User: The target is the F subunit of a V-type (H+-transporting) ATPase from Synergistaceae, and the binder is a 67-residue minibinder.
Target sequence: MDIRNHKGIGALGDYESVLPFQAIGLDTVVVSSEDGDDEVLNAIRKFRTGNYAILFVTEAIYAKFRDVLDEVNDAEDLTVVPMPGIGGSMGLGMQSIRKCVERAVGMDIFAVQ
Starting binder, our first template: SREKAKLEFLLEILKEVKEKMEEVLEEVEDDEENAILARSLEVNIKFLEEEIEDVEEGIEIIEEFEN

This is the structural model for those sequences.
Amino acid sequence: MDIRNHKGIGALGDYESVLPFQAIGLDTVVVSSEDGDDEVLNAIRKFRTGNYAILFVTEAIYAKFRDVLDEVNDAEDLTVVPMPGIGGSMGLGMQSIRKCVERAVGMDIFAVQ
Amino acid sequence: SREKAKLEFLLEILKEVKEKMEEVLEEVEDDEENAILARSLEVNIKFLEEEIEDVEEGIEIIEEFEN
């Protein structure tokens, strides 16, 4: 099922991290994890209430607002994808995929003993 | 399943985004005035390669459990 022409793809994070997404024509919002929480939450709300299918979010912001963004991934149609900053990855992208798989199969197949 | 459909769509978009970023990188990689963009593109292309592999693996796991 292909609905990409009716939904947007966005990116949210610091300027240098969203720059490549801006360069390929995605909708971008520049915020820093050091900005006020209300500014970041407002940007997230804009993507949640807009017609968007995917939102790329820097790992720094994702980690700070994890509870909100995990709830979006769990309960809403918007898929939030953590992306690395220039300094490297924290591995949050893999965790998000594993949670999606766990929901699909109905069991915690990634549990660590 | 709904979760499998979400991963299949995500996979399609990740591949498309990676492809477009590779095109931009070719245009700017030898231009020192675009060094920050070129480095950020390189970081994200590598991330997308890894994410695509992880999503493909996730889809395969779901398909095994659905059989």
């Amino acid at each position: 099922m292909d609905i990409r022409n009716h939904k947007g793809i966005g990116a949210l994070g610091d300027y240098e991290s969203v720059l490549p997404f801006q360069a390929i024509g995605l909708d971008t919002v520049v915020v820093s994890s050091e900005d006020g929480d209300d500014e970041v939450l407002n940007a997230i709300r804009k993507f949640r209430t807009g017609n968007y299918a995917i939102l790329f979010v820097t790992e720094a912001i994702y980690a700070k607002f994890r509870d909100v963004l995990d709830e979006v991934n769990d309960a809403e149609d918007l898929t939030v994808v953590p992306m690395p900053g220039i300094g490297g990855s924290m591995g949050l992208g893999m965790q998000s995929i594993r949670k999606c798989v766990e929901r699909a199969v109905g069991m915690d197949i990634f549990a660590v003993q | 399943s709904r979760e499998k459909a979400k991963l299949e769509f995500l996979l399609e978009i990740l591949k498309e985004v990676k492809e477009k970023m590779e095109e931009v990188l070719e245009e700017v990689e030898d231009d020192e005035e675009n060094a920050i963009l070129a480095r950020s593109l390189e970081v994200n292309i590598k991330f997308l390669e890894e994410e695509i592999e992880d999503v493909e693996e996730g889809i395969e796991i779901i398909e095994e459990f659905e059989n």
What does the binder hold on to?

Reply: Mostly a greasy surface. Helix 1 of the binder lays F9, L10, I13, L14 and M21 along the target's I54, V81, F56 and I24. Helix 2 places L37 and L41 by the target's L19 and P20, F47 by M83 and P84, and I61, I62 and F65 by V101, A104 and I109. Polar contacts are few: binder E12 forms a salt bridge with target R4, and K6 and S40 hydrogen-bond to the target's backbone at E76 and E16. Structures and binding effects here are all computed from models; nothing has been measured.

User: Take the mutant M21Y/R39K/F47Y. M21 is on helix 1, R39 and F47 on helix 2. Does it do anything to binding at all?

Reply: Yes, it is predicted to weaken it, by a large margin, so the template stays. Y21 keeps M21's neighbors, the target's P20, F21 and I24, and K39 settles against I86, which R39 only grazed. Y47 stays by M83 and P84 and gains a hydrogen bond to P82's backbone. The contacts therefore don't show the cause. One inference is that tyrosine hydroxyls suit these apolar spots poorly, but the three substitutions can't be separated.

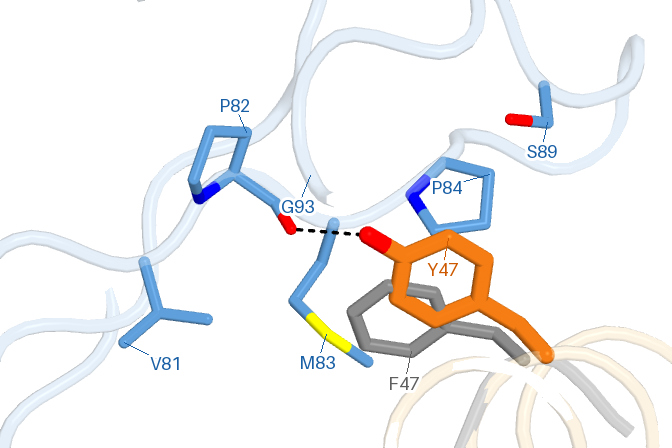
Binder F47Y beside the target's P82, M83 and P84, with the old side chain in gray, the new one in orange and target residues in blue. Here and below, any dashes link polar atoms that lie close in one sampled model; the text follows the consensus of the predictions, so the two can differ.

User: Will E16D/E32D let the binder engage the target more strongly? E16 is on helix 1, E32 in the loop between the helices.

Reply: No, about as strongly, by prediction, and the template is unchanged. Neither glutamate has a steady contact with the target, and neither aspartate finds one. Each substitution keeps the negative charge and only shortens the side chain, which probably explains why so little changes.

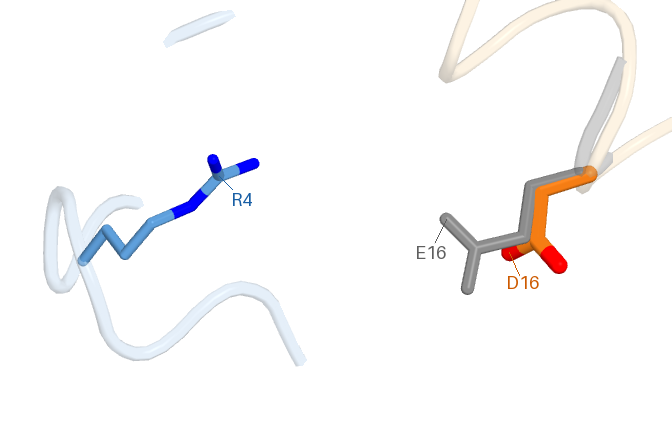
Binder E16D, shown with the target's R4.

User: Is it true that F9Y/R39A would leave binding unaffected? F9 sits on helix 1 against the target's R4, A53 and I54.

Reply: Yes, essentially unaffected in the models, and the template stays. Y9 keeps A53 and I54 but no longer rests on R4. A39 gives up only R39's glancing touch on I86. Tyrosine retains the aromatic ring, so most of the apolar contact at position 9 can plausibly survive.

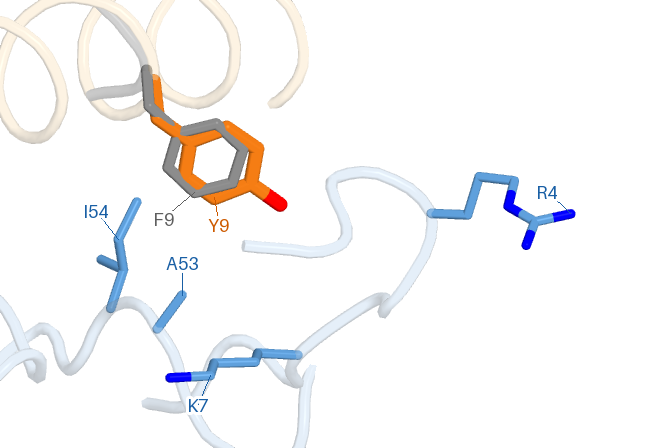
Binder F9Y near the target's R4, A53 and I54.

User: Does S1N/E16M strengthen the binding of the binder to the target? S1 is at the start of the chain, E16 on helix 1.

Reply: No, binding is expected to stay about the same, so the template is kept. N1 merely brushes target A104, as S1 did. M16 does gain something, lying against target M1 where E16 had no steady partner. Elsewhere, binder K6 loses its hydrogen bond to E76's backbone and ends up near R103, a like charge. That may offset the new apolar contact.

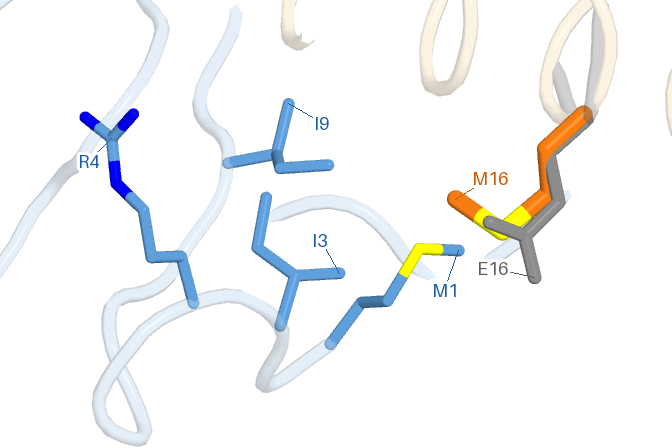
Binder E16M near the target's M1, I3 and R4.

User: Does K6Y/L10I do anything to binding? Both are on helix 1: K6 bonds to E76's backbone, and L10 sits against the target's I54 and V81.

Reply: Yes, it is predicted to weaken it, plainly, and the template stands. Y6 swaps the old bond for one to target T79 and also rests on C100. I10 keeps I54 but trades V81 for T79. Nearby, binder F9 loses R4 and I54, and E51 loses I97. A likely reading is that the lost apolar contact outweighs the new bond, though the pair can't be split.

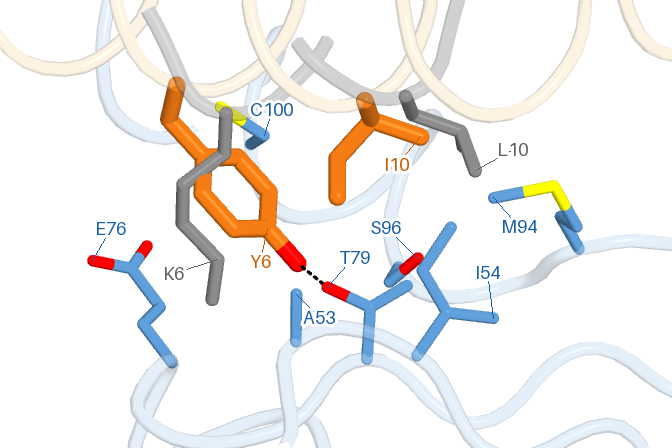
Binder K6Y and L10I among the target's I54, E76, T79 and C100.

User: Will E12L/I36A/L37I let the binder engage the target more strongly? E12 is on helix 1 and bridges to R4; I36 and L37 open helix 2, by the target's E16 and by L19 and P20.

Reply: No, about as strongly, according to the models, so the template remains. That is notable given the losses: L12 has no salt bridge, A36 no longer reaches target E16, and S40's hydrogen bond to E16's backbone goes too. I37 holds on to L19 and P20. Perhaps the salt bridge is worth little because it is exposed to water, but the contacts alone don't settle it.

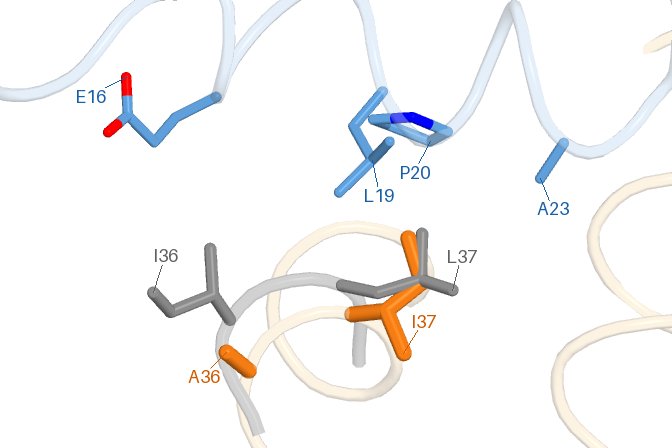
Binder I36A and L37I by the target's E16, L19 and P20.

User: Is it true that S1K/L10F/E16R would leave binding unaffected?

Reply: No, binding would drop, and the predicted loss is large; the template stays. F10 still lies against the target's I54 and V81, as L10 did. K1 and R16 make no steady contact. The damage shows around them: binder K6 loses its bond to E76's backbone, F9 loses I54 and E51 loses G93. The larger ring at position 10 may crowd its surroundings, but with three substitutions together that is only a possibility.

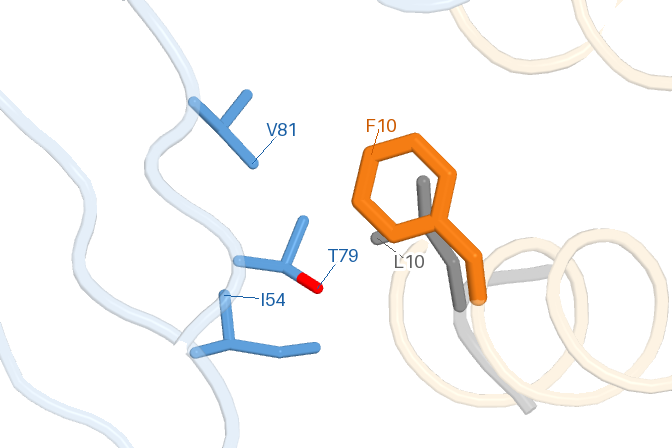
Binder L10F against the target's I54, T79 and V81.

User: Does E3K/F65Y strengthen the binding? E3 is near the start of helix 1, by the target's C100, R103 and A104; F65 is near the end of helix 2, by V105, M107 and I109.

Reply: No, binding is modelled as staying about the same, and the template carries on. K3 reverses the charge and finds an opposite partner, forming a salt bridge and a backbone hydrogen bond with target D74 while giving up R103. Y65 keeps V105 and M107 but loses I109. The gain and the loss may roughly cancel.

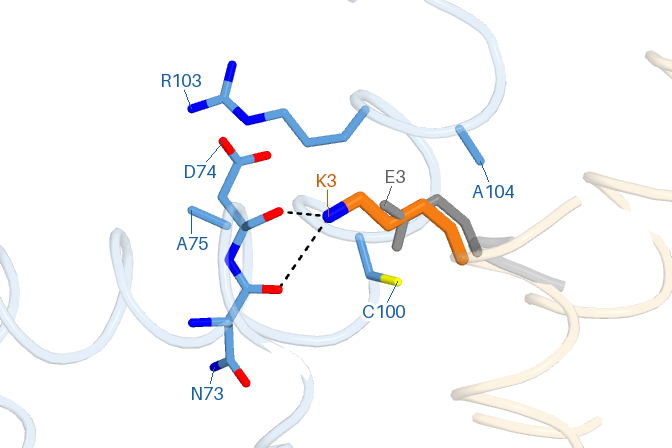
Binder E3K between the target's D74, C100, R103 and A104.

User: Does V43F/F47W do anything to binding? Both are on helix 2. V43 only grazes the target's P84, G85 and I86, while F47 rests on M83 and P84.

Reply: Yes, it is predicted to strengthen it, so this mutant becomes the template, with F43 and W47 carried forward. F43 now sits firmly against P84, G85 and I86. W47 keeps M83 and P84 and extends to F56 and V81. Some contacts go, including K6's bond to E76's backbone. The natural inference is that larger aromatic side chains cover more of this apolar patch, though the two substitutions share the credit.

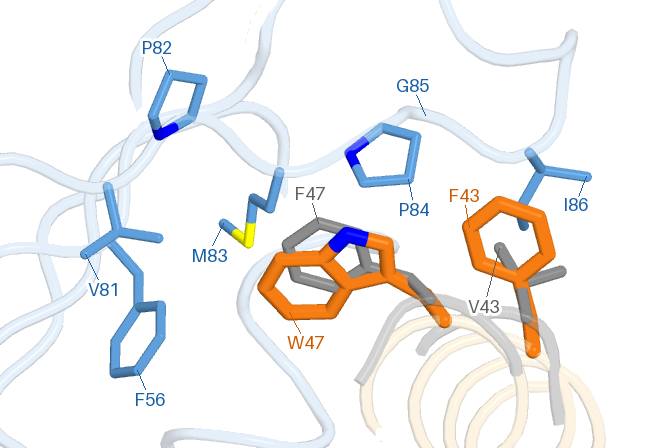
Binder V43F and F47W over the target's F56, V81, M83, P84 and I86.

User: On that new template, will D54N/G58A let the binder engage the target more strongly? Both are on helix 2, with D54 against target M94 and G58 just touching V101.

Reply: No, about as strongly, by prediction, so the template holds. N54 stays on M94, and A58 adds only a light touch on I97. K6 regains its bond to E76's backbone while binder I61 loses V101. Removing D54's charge probably matters little because its partner, methionine, is uncharged.

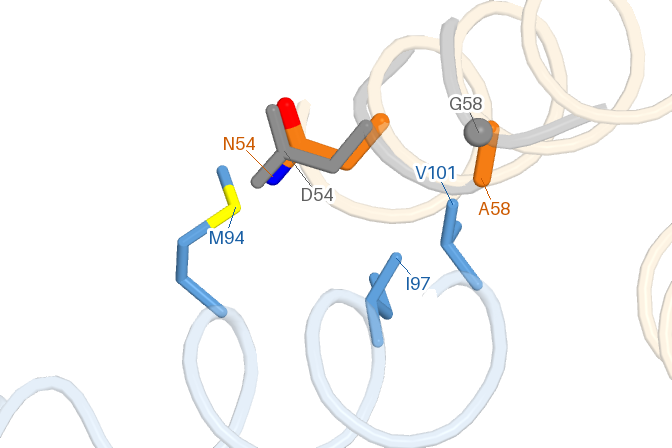
Binder D54N and G58A near the target's M94, I97 and V101.

User: Is it true that E16D/V55L would leave binding unaffected? V55 is on helix 2, against target I97.

Reply: Yes, essentially unaffected in the predictions, and the template stays. D16 just grazes target M1, and binder V17 now leans on M1 as well. L55 keeps I97. Both substitutions preserve the character of the side chain, charged at 16 and apolar at 55, which fits the small effect.

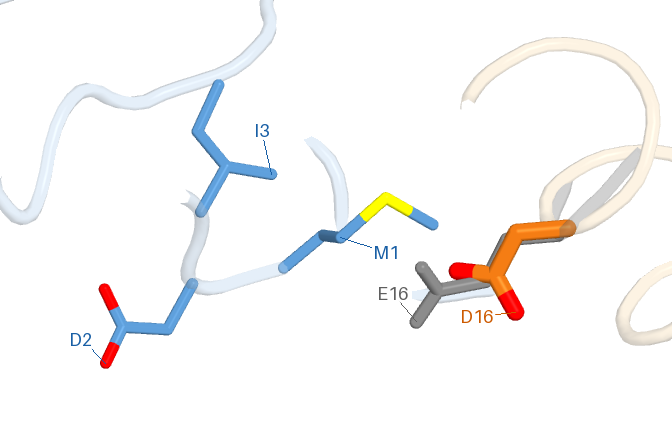
Binder E16D near the target's M1 and I3.

User: Does F9N/E51Y strengthen the binding? F9 now touches the target's I3, R4, A53 and I54; E51, on helix 2, only skims V81, G93 and I97.

Reply: No, binding is expected to stay about the same, so neither substitution is carried forward. N9 loses nearly everything, keeping a faint touch on A53. Y51 does the reverse, resting on V81, G93 and I97 and hydrogen-bonding to G93's backbone. A gain at 51 may be hiding a loss at 9, since asparagine is small and polar, but this mutant can't prove it.

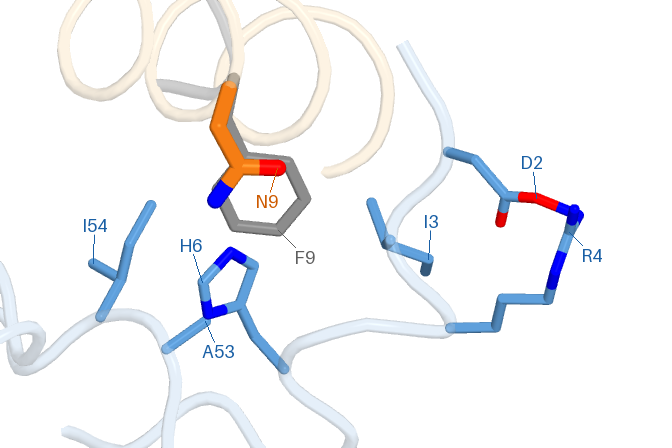
Binder F9N near the target's I3, R4, A53 and I54.

User: Does S40G/V55L/F65A do anything to binding? S40 is on helix 2, by target P20 and bonded to E16's backbone.

Reply: Not really; it is predicted to be neutral, and the template is kept. G40 has no side chain, so the bond to E16's backbone disappears and only a brush with P20 remains. L55 still covers I97. A65 keeps V105 but loses M107 and I109. The contacts don't explain why these losses cost so little; perhaps this end of helix 2 contributes modestly.

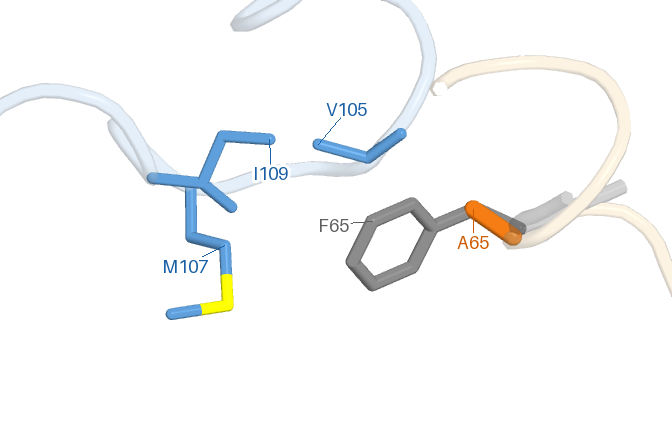
Binder F65A by the target's V105, M107 and I109.

User: Will R2S/F43I let the binder engage the target more strongly? R2, on helix 1, lightly touches the target's D74 to D77.

Reply: No, about as strongly, by prediction, and F43 stays in the template. S2 loses those light touches. I43 keeps P84 and I86 but drops G85, while binder E3 gains a salt bridge with R103. Isoleucine is still bulky and apolar, so position 43 may not strictly need an aromatic ring.

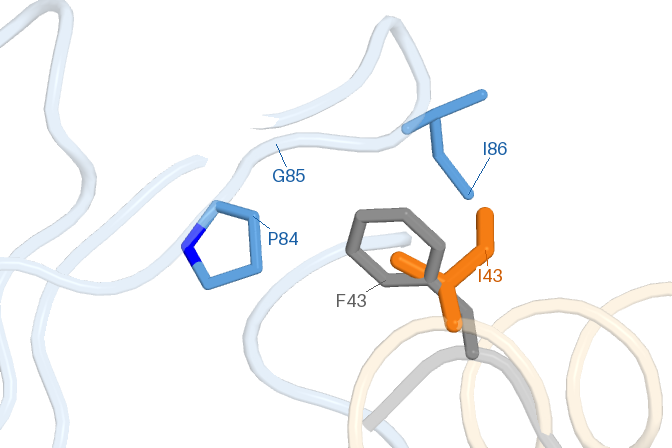
Binder F43I against the target's P84, G85 and I86.

User: Is it true that L25Y/N34E/E51Y would leave binding unaffected? L25 is on helix 1 and N34 in the loop, neither in steady contact with the target.

Reply: No, binding would rise, according to the models, so this mutant is the new template, carrying Y25, E34 and Y51. Y25 and E34 still don't touch the target. Y51 again rests on V81, G93 and I97 and bonds to G93's backbone. It is the only one of the three with a visible interface gain, so it is the likeliest source, but Y25 and E34 can't be ruled out.

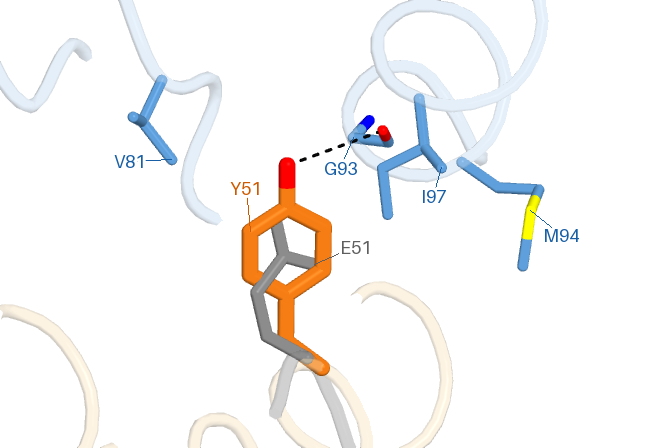
Binder E51Y beside the target's V81, G93 and I97.

User: On this template, does S40G/N44I/D54G strengthen the binding? All three are on helix 2; N44 skims the target's S17, P20 and F21.

Reply: No, binding is predicted to stay about the same, and the template stands. I44 settles onto P20, F21 and M83, a good match for an apolar side chain. Against that, G40 loses the bond to E16's backbone, G54 only grazes M94, and W47 lets go of F56. Gain and losses may balance.

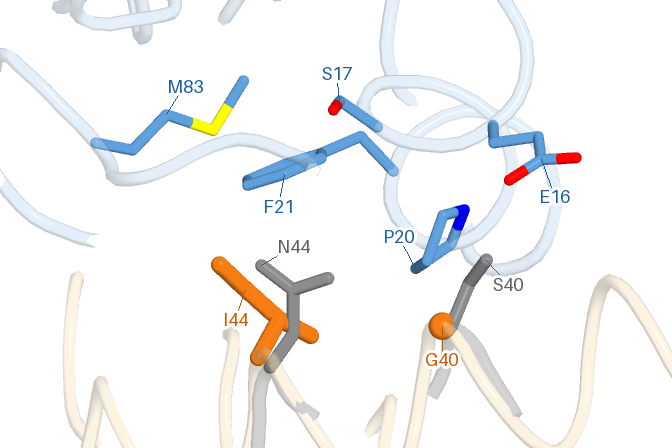
Binder S40G and N44I near the target's E16, P20, F21 and M83.

User: Does I13V/I36V do anything to binding? I13 is on helix 1 against the target's I3, I9 and I54; I36 is on helix 2 by E16.

Reply: Not really; it is modelled as neutral, so the template is unchanged. V13 keeps I9 and I54 but no longer reaches I3, and V36 stays against E16. Valine is slightly smaller but equally apolar, which fits the small effect.

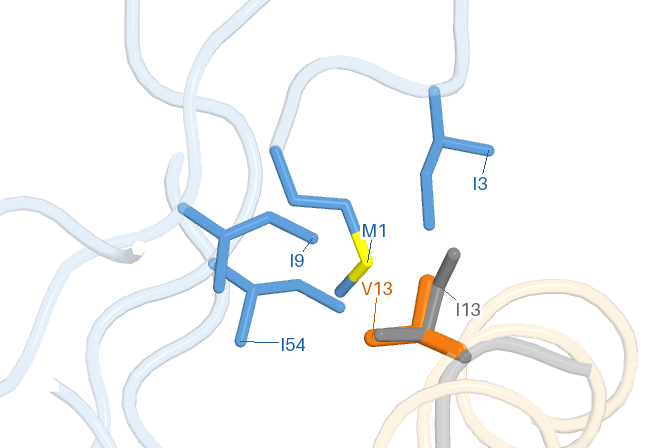
Binder I13V among the target's I3, I9 and I54.

User: Which design is the overall best, then?

Reply: The template that came from L25Y/N34E/E51Y, which also carries V43F/F47W. It is predicted to bind better than the starting design, with a confidently modelled interface, though whether it really binds is unknown.
Final binder: SREKAKLEFLLEILKEVKEKMEEVYEEVEDDEEEAILARSLEFNIKWLEEYIEDVEEGIEIIEEFEN

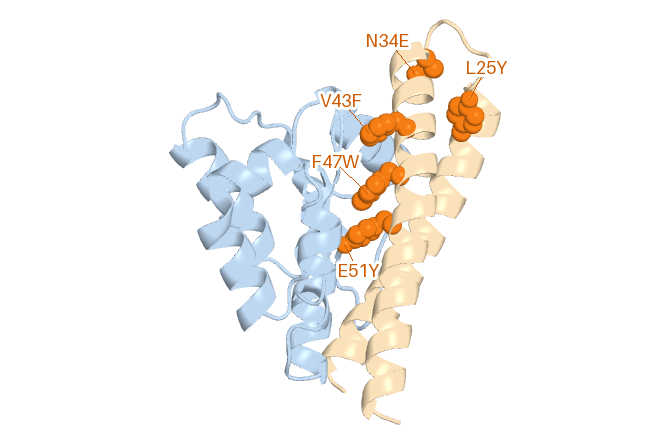
The whole modelled complex, target in pale blue and binder in pale orange, with the side chains that differ from the start as orange spheres.

User: So what does this target want from a binder?

Reply: The predictions favor broad apolar cover with a few well-placed polar contacts. The middle of helix 2 matters most visibly. Position 47 faces the target's F56, M83 and P84 and seems to suit a large apolar aromatic: tryptophan was in a mutant that improved, tyrosine in one that fell far. Position 43, by P84 and I86, accepts phenylalanine or isoleucine. Position 51 suits tyrosine, which covers V81 and I97 and bonds to G93's backbone, though its benefit was never isolated.

On helix 1, leucine is the safest choice at position 10, near V81; both mutants that changed it lost ground, always alongside other substitutions. Position 13 needs only a branched apolar side chain, and position 9 appears to prefer an aromatic but tolerates change.

Other places are forgiving. Positions 16, 40, 54, 55 and 65 took substitutions in neutral mutants, and losing the E12 salt bridge carried no visible cost, so single polar contacts at the rim look like poor investments. What to avoid is disturbing the apolar core around the target's I54 and V81, or assuming that a new hydrogen bond will repay it: two of the mutants that weakened predicted binding had gained one.